# Mutating a minibinder against the ribonuclease P protein

The target is the protein component of ribonuclease P, the enzyme that trims the 5′ ends of precursor tRNAs, from an unclassified alphaproteobacterium. The site is a helical surface rich in arginine, with a small hydrophobic patch beside the charges.

Target sequence, possibly one domain of the protein: MPSQPLERLRKRSEFLNVAKTGERYVTPAFIIQIYQRSPEGPFRYGITASRKVGGAVKRNRAKRRLRALLSQILSAMGRSGIDYVFIAREEILRRNFALMGQELEKALIKLHER

Starting binder, 70 residues: HMTEEEKQKKFKELKELITPQIKKLMKEGYSMKKAVQIIVDIYYSNPAFAGYIEILDKLFDELEKEAAKQ

This is the structural model for those sequences.
């Protein structure tokens, strides 16, 4: 029933490396940063939330919504060797889910074209 | 448009629908944390529940707090 979990970034240094060296794309509800870590190997991803999202409950909710959005789309569209960081923005707490899915797909296409 | 009373009724309804599914996953060997994550992904992506996402937010806030105590 559930698929195998996607590989996650765990360390703060991994998140900082993608932020410093990677390319980024901004949408109303989230920011995507990518970094080609290696020509091969599994893609990995990390989720965090902007400080503007609010306190712990709202930050956890924002991250939960973002992870759910990613669960299907990143499985289909993730590319070998890339580290992805997704940053939830405050707007994710109220933005239409289908619209955010379309925005995520568009953002990944644009980032992958580079 | 839902009144506060209708929201509370729907919250209880969704909790009663979802709780057995989490318990089933835990019986299958998943931690409560992982079981909740699986259910979150199913319900947030399901168009039939698109109108209840804010109510699901509150339910999942509660379930994630419970899972963190495990």
């Amino acid at each position: 029933m559930p698929s195998q979990p996607l590989e996650r970034l765990r360390k703060r240094s991994e998140f900082l490396n993608v932020a410093k060296t990677g390319e980024r794309y901004v949408t109303p509800a989230f920011i995507i940063q990518i970094y080609q870590r290696s020509p091969e190997g599994p893609f990995r991803y990390g989720i965090t939330a902007s400080r503007k999202v609010g306190g712990a409950v709202k930050r956890n909710r924002a991250k939960r919504r973002l992870r759910a959005l990613l669960s299907q789309i990143l499985s289909a569209m993730g590319r070998s060797g890339i580290d992805y960081v997704f940053i939830a923005r405050e707007e994710i707490l109220r933005r239409n889910f289908a619209l955010m899915g379309q925005e995520l797909e568009k953002a990944l296409i644009k980032l992958h074209e580079r | 448009h839902m009144t506060e009373e209708e929201k509370q009724k729907k919250f209880k309804e969704l909790k009663e629908l979802i709780t057995p599914q989490i318990k089933k996953l835990m019986k299958e060997g998943y931690s409560m944390k992982k079981a909740v994550q699986i259910i979150v992904d199913i319900y947030y992506s399901n168009p039939a529940f698109a109108g209840y996402i804010e109510i699901l937010d509150k339910l999942f806030d509660e379930l994630e707090k419970e899972a963190a105590k495990q």

At the outset, binder helix 2 places Gln37 and Asp41 at target Arg67, Val40 at target Arg64, and Tyr44 among target Arg64, Arg65, Ala68 and Phe97. Helix 3 presents Asp57, Asp61 and Glu64 to the target's arginines, while its Ile53 and Phe60 meet target Phe97 and Arg64, respectively.

All structures and binding changes here are computed, not measured. Each round mutates the current lead, the best design up to that point.

1. Would Y30I/Q37Y help or hurt the interaction with the target? It is predicted to hurt badly. In the current lead, the binder's loop residue Tyr30 rests against target Pro2, and its Gln37 against target Arg67. The variant cannot be placed reliably, so its contacts are unknown. Losing one aromatic ring or crowding the interface with another could be responsible. The starting design remains the lead.

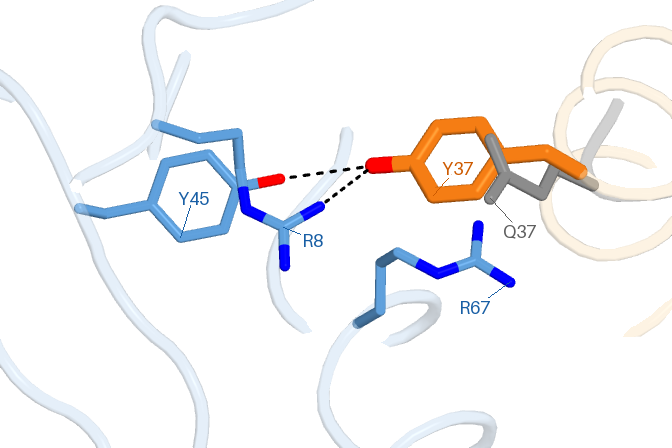
Q37Y is shown with target Arg8, Tyr45 and Arg67, with the old side chain gray, the new one orange and the target's residues blue. The close-ups each come from a single predicted structure, whose polar contacts are dashed; the description keeps to bonds found in a majority of the models.

2. How does Y30F/I53V compare with the current lead? It probably underperforms by a wide margin. Binder Tyr30, beside target Pro2, loses its hydroxyl, and binder Ile53, against target Phe97, loses a carbon. Both changes are conservative, yet no dependable binding arrangement emerges. Valine may be too short to cover the target's ring, though the pair does not isolate that effect. Neither mutation is kept.

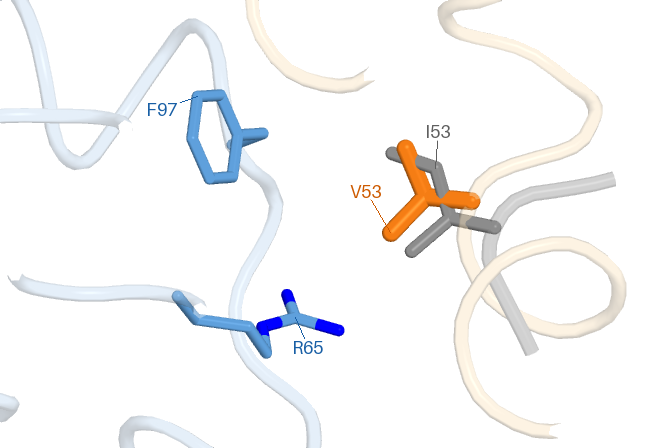
I53V is shown with target Arg65 and Phe97.

3. What does Y44W/F60I do to the strength of the complex? It greatly weakens it in the model. Binder Tyr44 hydrogen-bonds to target Arg64, and binder Phe60 lies against the same arginine. Tryptophan is bulkier than tyrosine and lacks its hydroxyl, while isoleucine offers no flat face for an arginine to lie along. Either could explain why the variant finds no clear position. The pair is dropped.

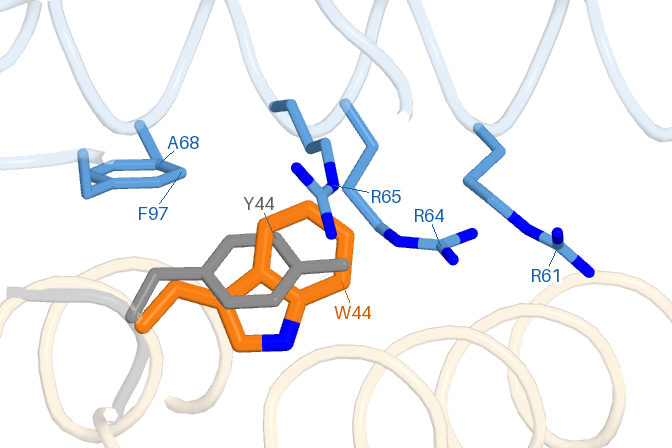
Y44W is laid onto the earlier design's pose, with target Arg61, Arg64, Arg65, Ala68 and Phe97.

4. Is I38T/Y44F better, worse or a tie? Much worse, by prediction. Threonine makes binder position 38 smaller and more polar where isoleucine touched target Pro2. Phenylalanine keeps the ring at binder position 44 but cannot make tyrosine's hydrogen bond to target Arg64. With no trustworthy model of the complex, the two losses cannot be weighed separately, and the lead stands.

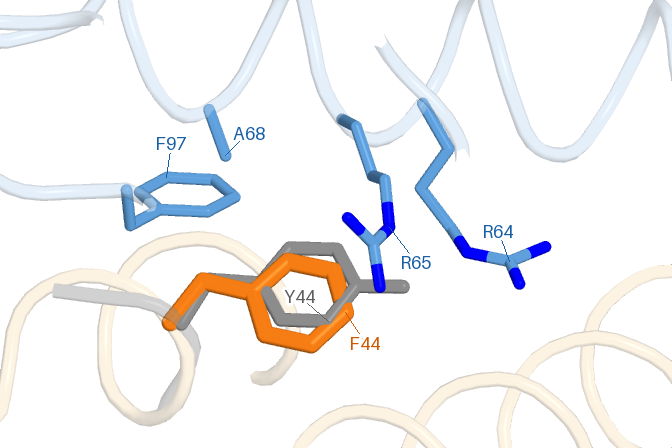
Y44F is overlaid on the earlier pose, beside target Arg64, Arg65, Ala68 and Phe97.

5. Would Q37D/D57E be worth keeping for binding? No, predicted binding declines steeply. Binder Asp57 forms a salt bridge with target Arg65, touches Arg61 and shares a backbone hydrogen bond with Arg64. Glutamate preserves the charge but carries it farther out, which may spoil that fit. An aspartate at binder position 37 looks complementary to target Arg67, yet the variant's placement is uncertain.

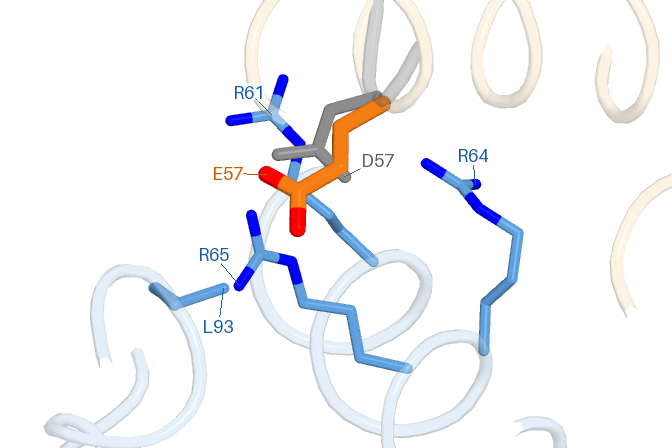
D57E is laid onto the earlier pose, with target Arg61, Arg64, Arg65 and Leu93.

6. How does Y44E/D57W change binding? It leaves predicted binding about as it is. The binder sits differently, however. Its Tyr44 and Asp57 engaged the region around target Arg64 and Arg65, whereas its new Glu44 forms a salt bridge with target Arg51, which its Trp57 only grazes. The tie therefore says little about whether the original site tolerates these residues. The lead is unchanged.

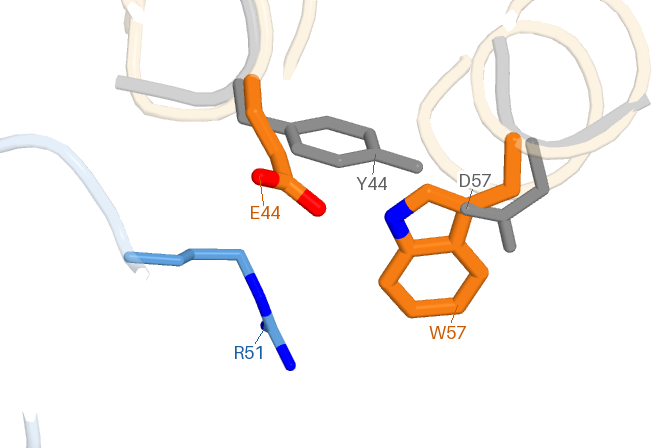
Y44E/D57W is shown with target Arg51, the old binder laid onto the new pose.

7. Would Q37D/D61Q help or hurt? It is expected to hurt severely. Binder Asp61 forms salt bridges with target Arg61 and Arg64, which neutral glutamine cannot reproduce. The acid added at binder position 37, by target Arg67, apparently does not compensate and may do harm itself. The model settles on no convincing complex, and both mutations are discarded.

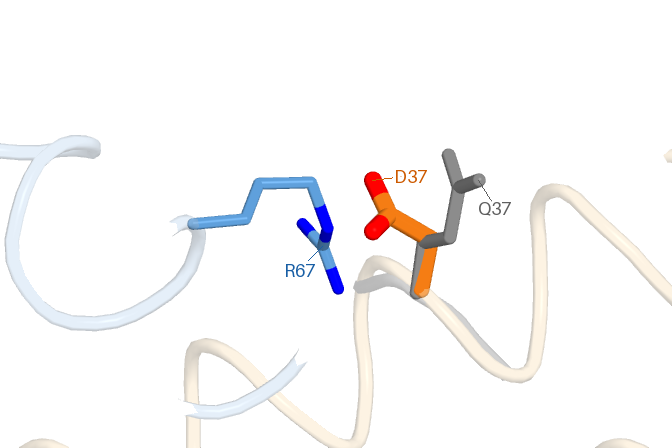
Q37D is overlaid on the earlier pose, next to target Arg67.

8. How does L17K/K65E fare against the current lead? It probably outperforms it. Binder position 17, in helix 1, has no lasting target contact as leucine or lysine. In helix 3, Lys65 only brushed target Val57, and Glu65 holds no steady contact, so direct contacts do not explain the gain. Replacing a positive charge with a negative one near an arginine-rich surface may contribute. Both mutations are carried forward in the new lead.

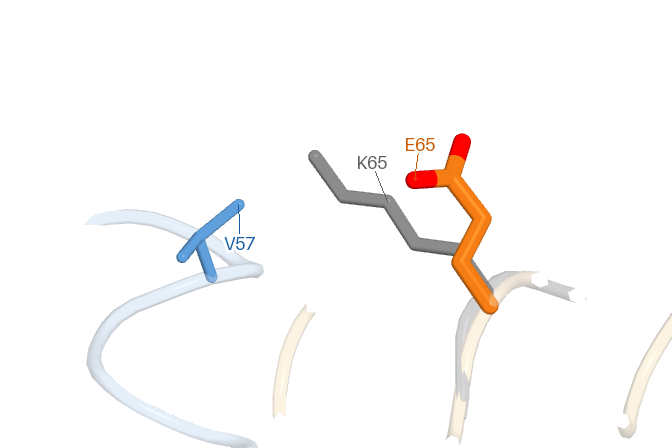
K65E is shown with target Val57.

9. What does F60Y/D61Y do to the strength of the complex? The prediction is a sharp weakening. Binder Phe60 gains a hydroxyl where it meets target Arg64, and a large neutral ring replaces the binder acid that paired with target Arg61 and Arg64. Lost charge and crowding are both plausible causes, but there is no reliable structure to check. The lead stays.

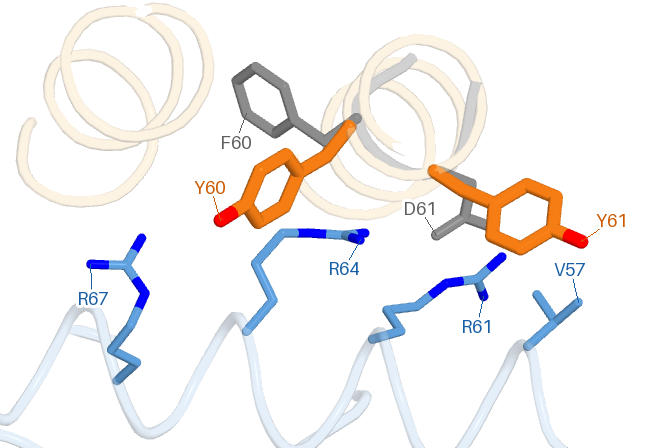
F60Y/D61Y is laid onto the earlier pose, with target Val57, Arg61, Arg64 and Arg67.

10. Does D57E/D61E rate as better, worse or a tie? Far worse, as computed. These binder aspartates together engage target Arg61, Arg64 and Arg65. Each grows by just a methylene group and the net charge is unchanged, yet the binder no longer has a well-defined position. This suggests that side-chain length matters at one or both sites. The aspartates are retained.

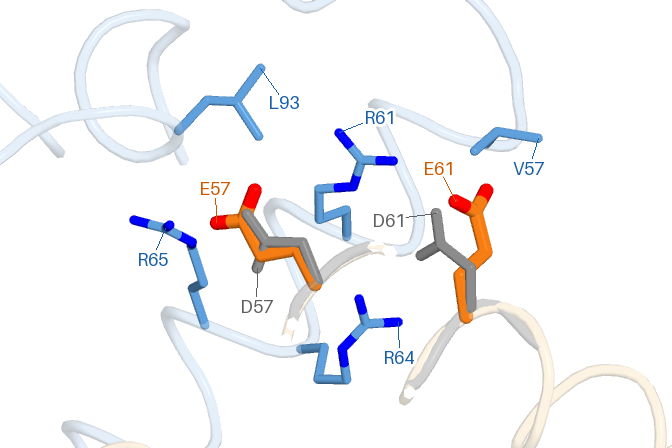
D57E/D61E is overlaid on the earlier pose, with target Val57, Arg61, Arg64, Arg65 and Leu93.

11. If I38L/Y44E were adopted, would it be worth keeping? No, modelled binding falls heavily. Leucine reshapes the binder side chain that touched target Pro2. Glutamate removes the binder ring that covered target Ala68 and Phe97, and a charge probably suits that nonpolar patch poorly. Unlike in round 6, the binder carrying Glu44 finds no credible alternative placement.

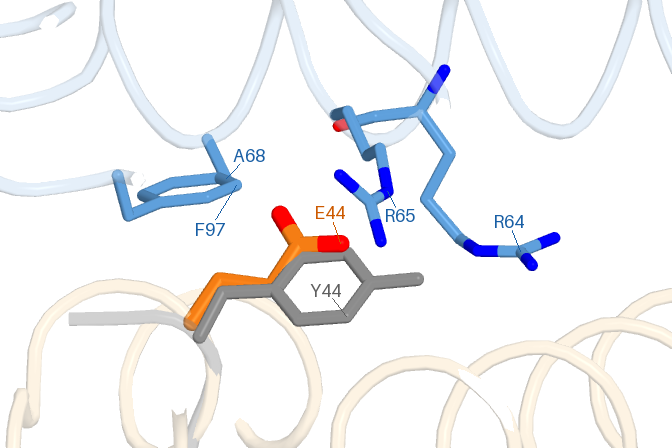
Y44E is laid onto the earlier pose, beside target Arg64, Arg65, Ala68 and Phe97.

12. Briefly, how does E16K/M32F change binding? It boosts predicted binding greatly. Neither binder position, 16 in helix 1 or 32 in helix 2, holds a steady target contact before or after, but the interface rearranges. Binder Gln37 now lies against target Arg64 and hydrogen-bonds to its backbone. Binder Tyr44 leaves Arg64 and gains a backbone hydrogen bond with target Gln72, while binder Asp41 loses its salt bridge to target Arg67. The effect seems indirect, perhaps through how the binder's helices settle together, and neither mutation can be credited alone. This variant becomes the current lead.

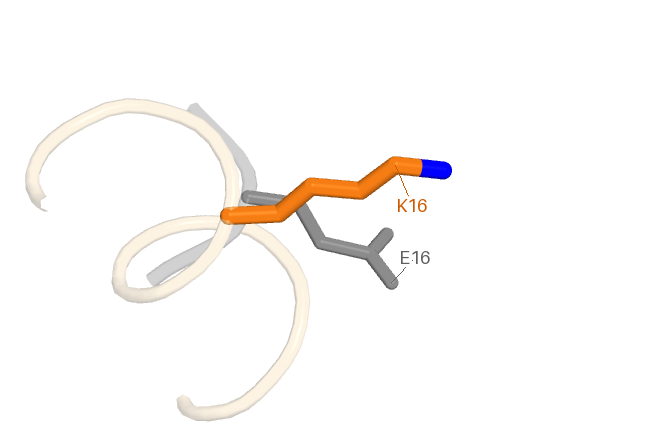
E16K is shown, with no target residue close enough to be drawn.

13. Would F60M/D61E help or hurt the interaction? In the model it hurts a great deal. Locally little changes: binder Met60 still touches target Arg64, and binder Glu61 keeps the salt bridges to Arg61 and Arg64, though not the contact with target Val57. Binder Asp57 even gains salt bridges. However, the hydrogen bonds from binder Gln37 to target Arg64 and from binder Tyr44 to target Gln72 disappear, which may outweigh the added charge pairing. The lead holds.

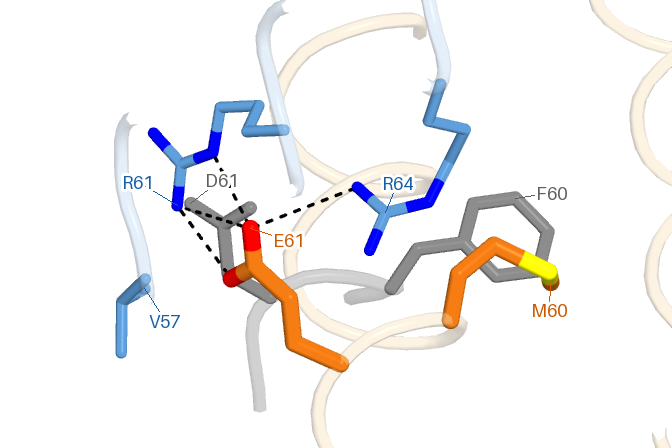
F60M/D61E is shown with target Val57, Arg61 and Arg64.

14. How does D61E/E65D measure up to the current lead? It probably falls far short. In the lead, binder Asp61 and Glu65 both rest against target Val57. Their replacements do not, and the binder shifts, although its Glu61 preserves the salt bridges. Binder Asp41 regains target Arg67, while the hydrogen bonds gained in round 12 are lost again. Keeping the charges appears insufficient to keep the alignment, and the pair is set aside.

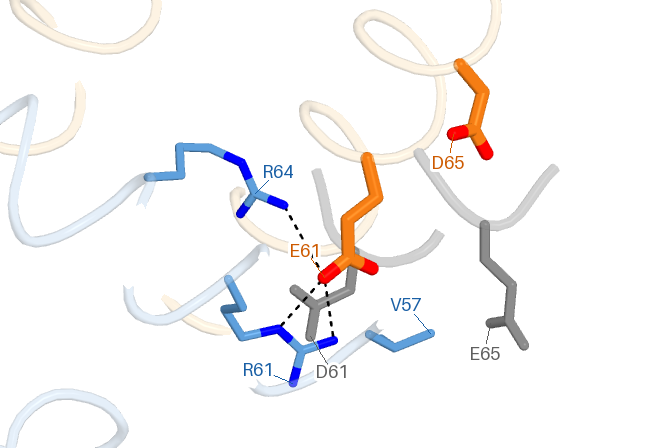
D61E/E65D is shown with target Val57, Arg61 and Arg64.

15. What does D41Y/E64Y do to the strength of the complex? It is predicted to weaken it drastically. Binder Asp41 sits against target Ser71, and binder Glu64 forms a salt bridge with target Arg64. The tyrosines add bulk and remove negative charge opposite a positive surface, either of which could account for the lack of a dependable complex. Neither is adopted.

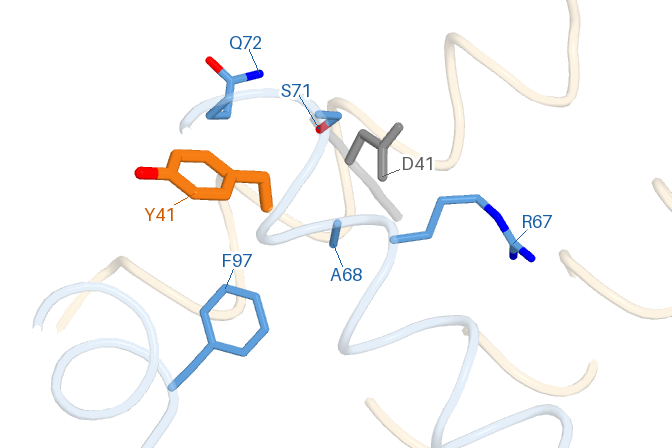
D41Y is shown with target Arg67, Ala68, Ser71, Gln72 and Phe97.

16. Is E54K/D61Q better, worse or a tie? Much worse, the model predicts. Binder Glu54 only skimmed target Arg94, whereas binder Asp61 paired with target Arg61 and Arg64. Neither replacement keeps a steady contact, and the binder takes a different position. Both mutations make it more positive, which plausibly reduces its attraction to this site. The lead is retained.

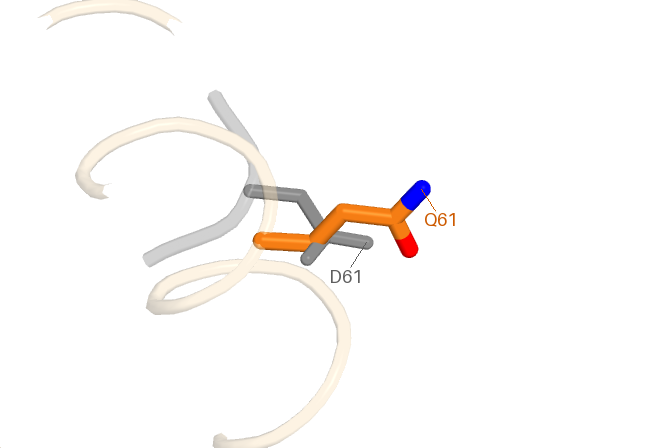
D61Q is shown with the old binder laid onto the new pose and no target residue near enough to draw.

17. Would Q37L/F60V be worth keeping for binding? No, expected binding drops sharply. Leucine has no polar group to replace the hydrogen bond from binder Gln37 to the backbone of target Arg64. Valine offers that arginine much less surface than binder Phe60 does. Both changes may loosen the hold on the same target residue, though the variant's placement is too uncertain to confirm it.

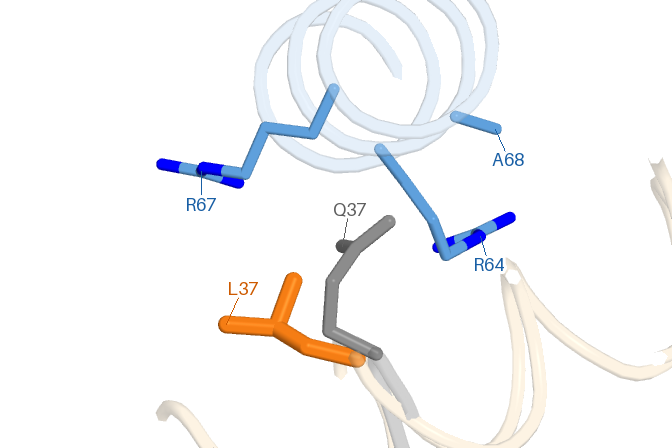
Q37L is laid onto the earlier pose, with target Arg64, Arg67 and Ala68.

18. In short, how does K33I/E64T change binding? It erodes predicted binding severely. Binder position 33, in helix 2, makes no lasting target contact either way. Binder Glu64, however, had a salt bridge with target Arg64, which the short, neutral threonine scarcely reaches. Binder Gln37 also loses its hold on that arginine. E64T is the likelier cause, although an indirect effect of K33I cannot be excluded. Both are dropped.

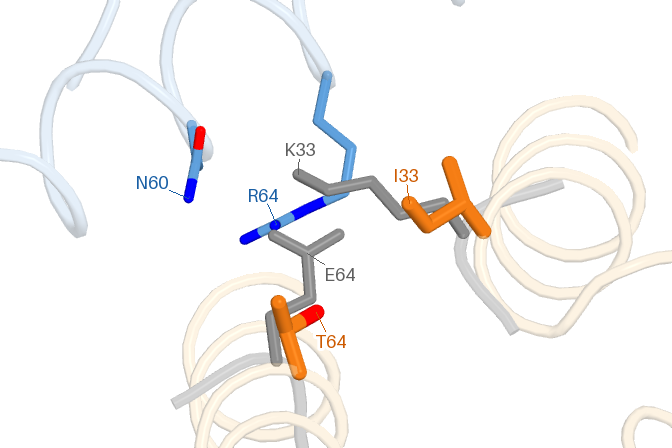
K33I/E64T is shown with target Asn60 and Arg64.

The best design overall is the lead from round 12. It carries E16K/L17K/M32F/K65E and is predicted to bind far better than the starting binder.

Its sequence: HMTEEEKQKKFKELKKKITPQIKKLMKEGYSFKKAVQIIVDIYYSNPAFAGYIEILDKLFDELEEEAAKQ

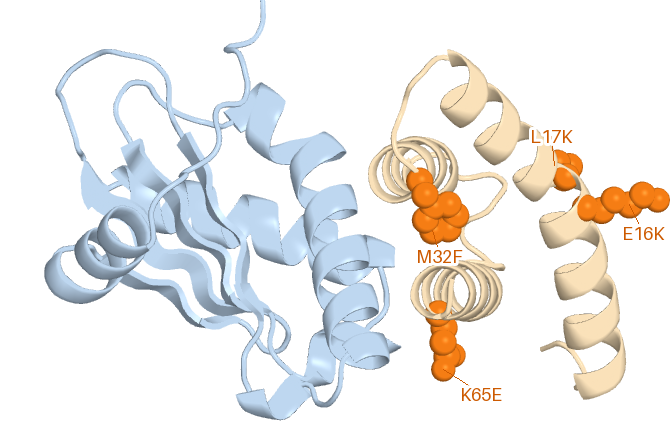
The whole final complex is shown with the target pale blue, the binder pale orange and the side chains that differ from the start as orange spheres.

The predictions favor a binder that surrounds target Arg64 and meets the neighboring arginines with well-placed acids. On binder helix 3, that means short aspartates at 57 and 61 for target Arg61, Arg64 and Arg65, with a glutamate at 64 and the flat ring of Phe60 against target Arg64. On binder helix 2, Val40 adds nonpolar contact with that arginine, and Gln37 hydrogen-bonds to its backbone. Binder Tyr44 and Ile53 supply aromatic and aliphatic cover for the patch at target Ala68 and Phe97. Around this center, binder Asp41, Ser45 and Glu65 meet target Ser71, Gln72 and Val57, respectively.

Because the mutations came in pairs, these preferences are inferences. The predictions argue against neutralizing or lengthening the central acids, shrinking the hydrophobic side chains, or adding bulky rings to the contact face, and extra salt bridges do not guarantee a gain. They favor preserving the central residues and exploring positions at the edge of the interface or away from it, where a mutation may improve how the existing contacts line up.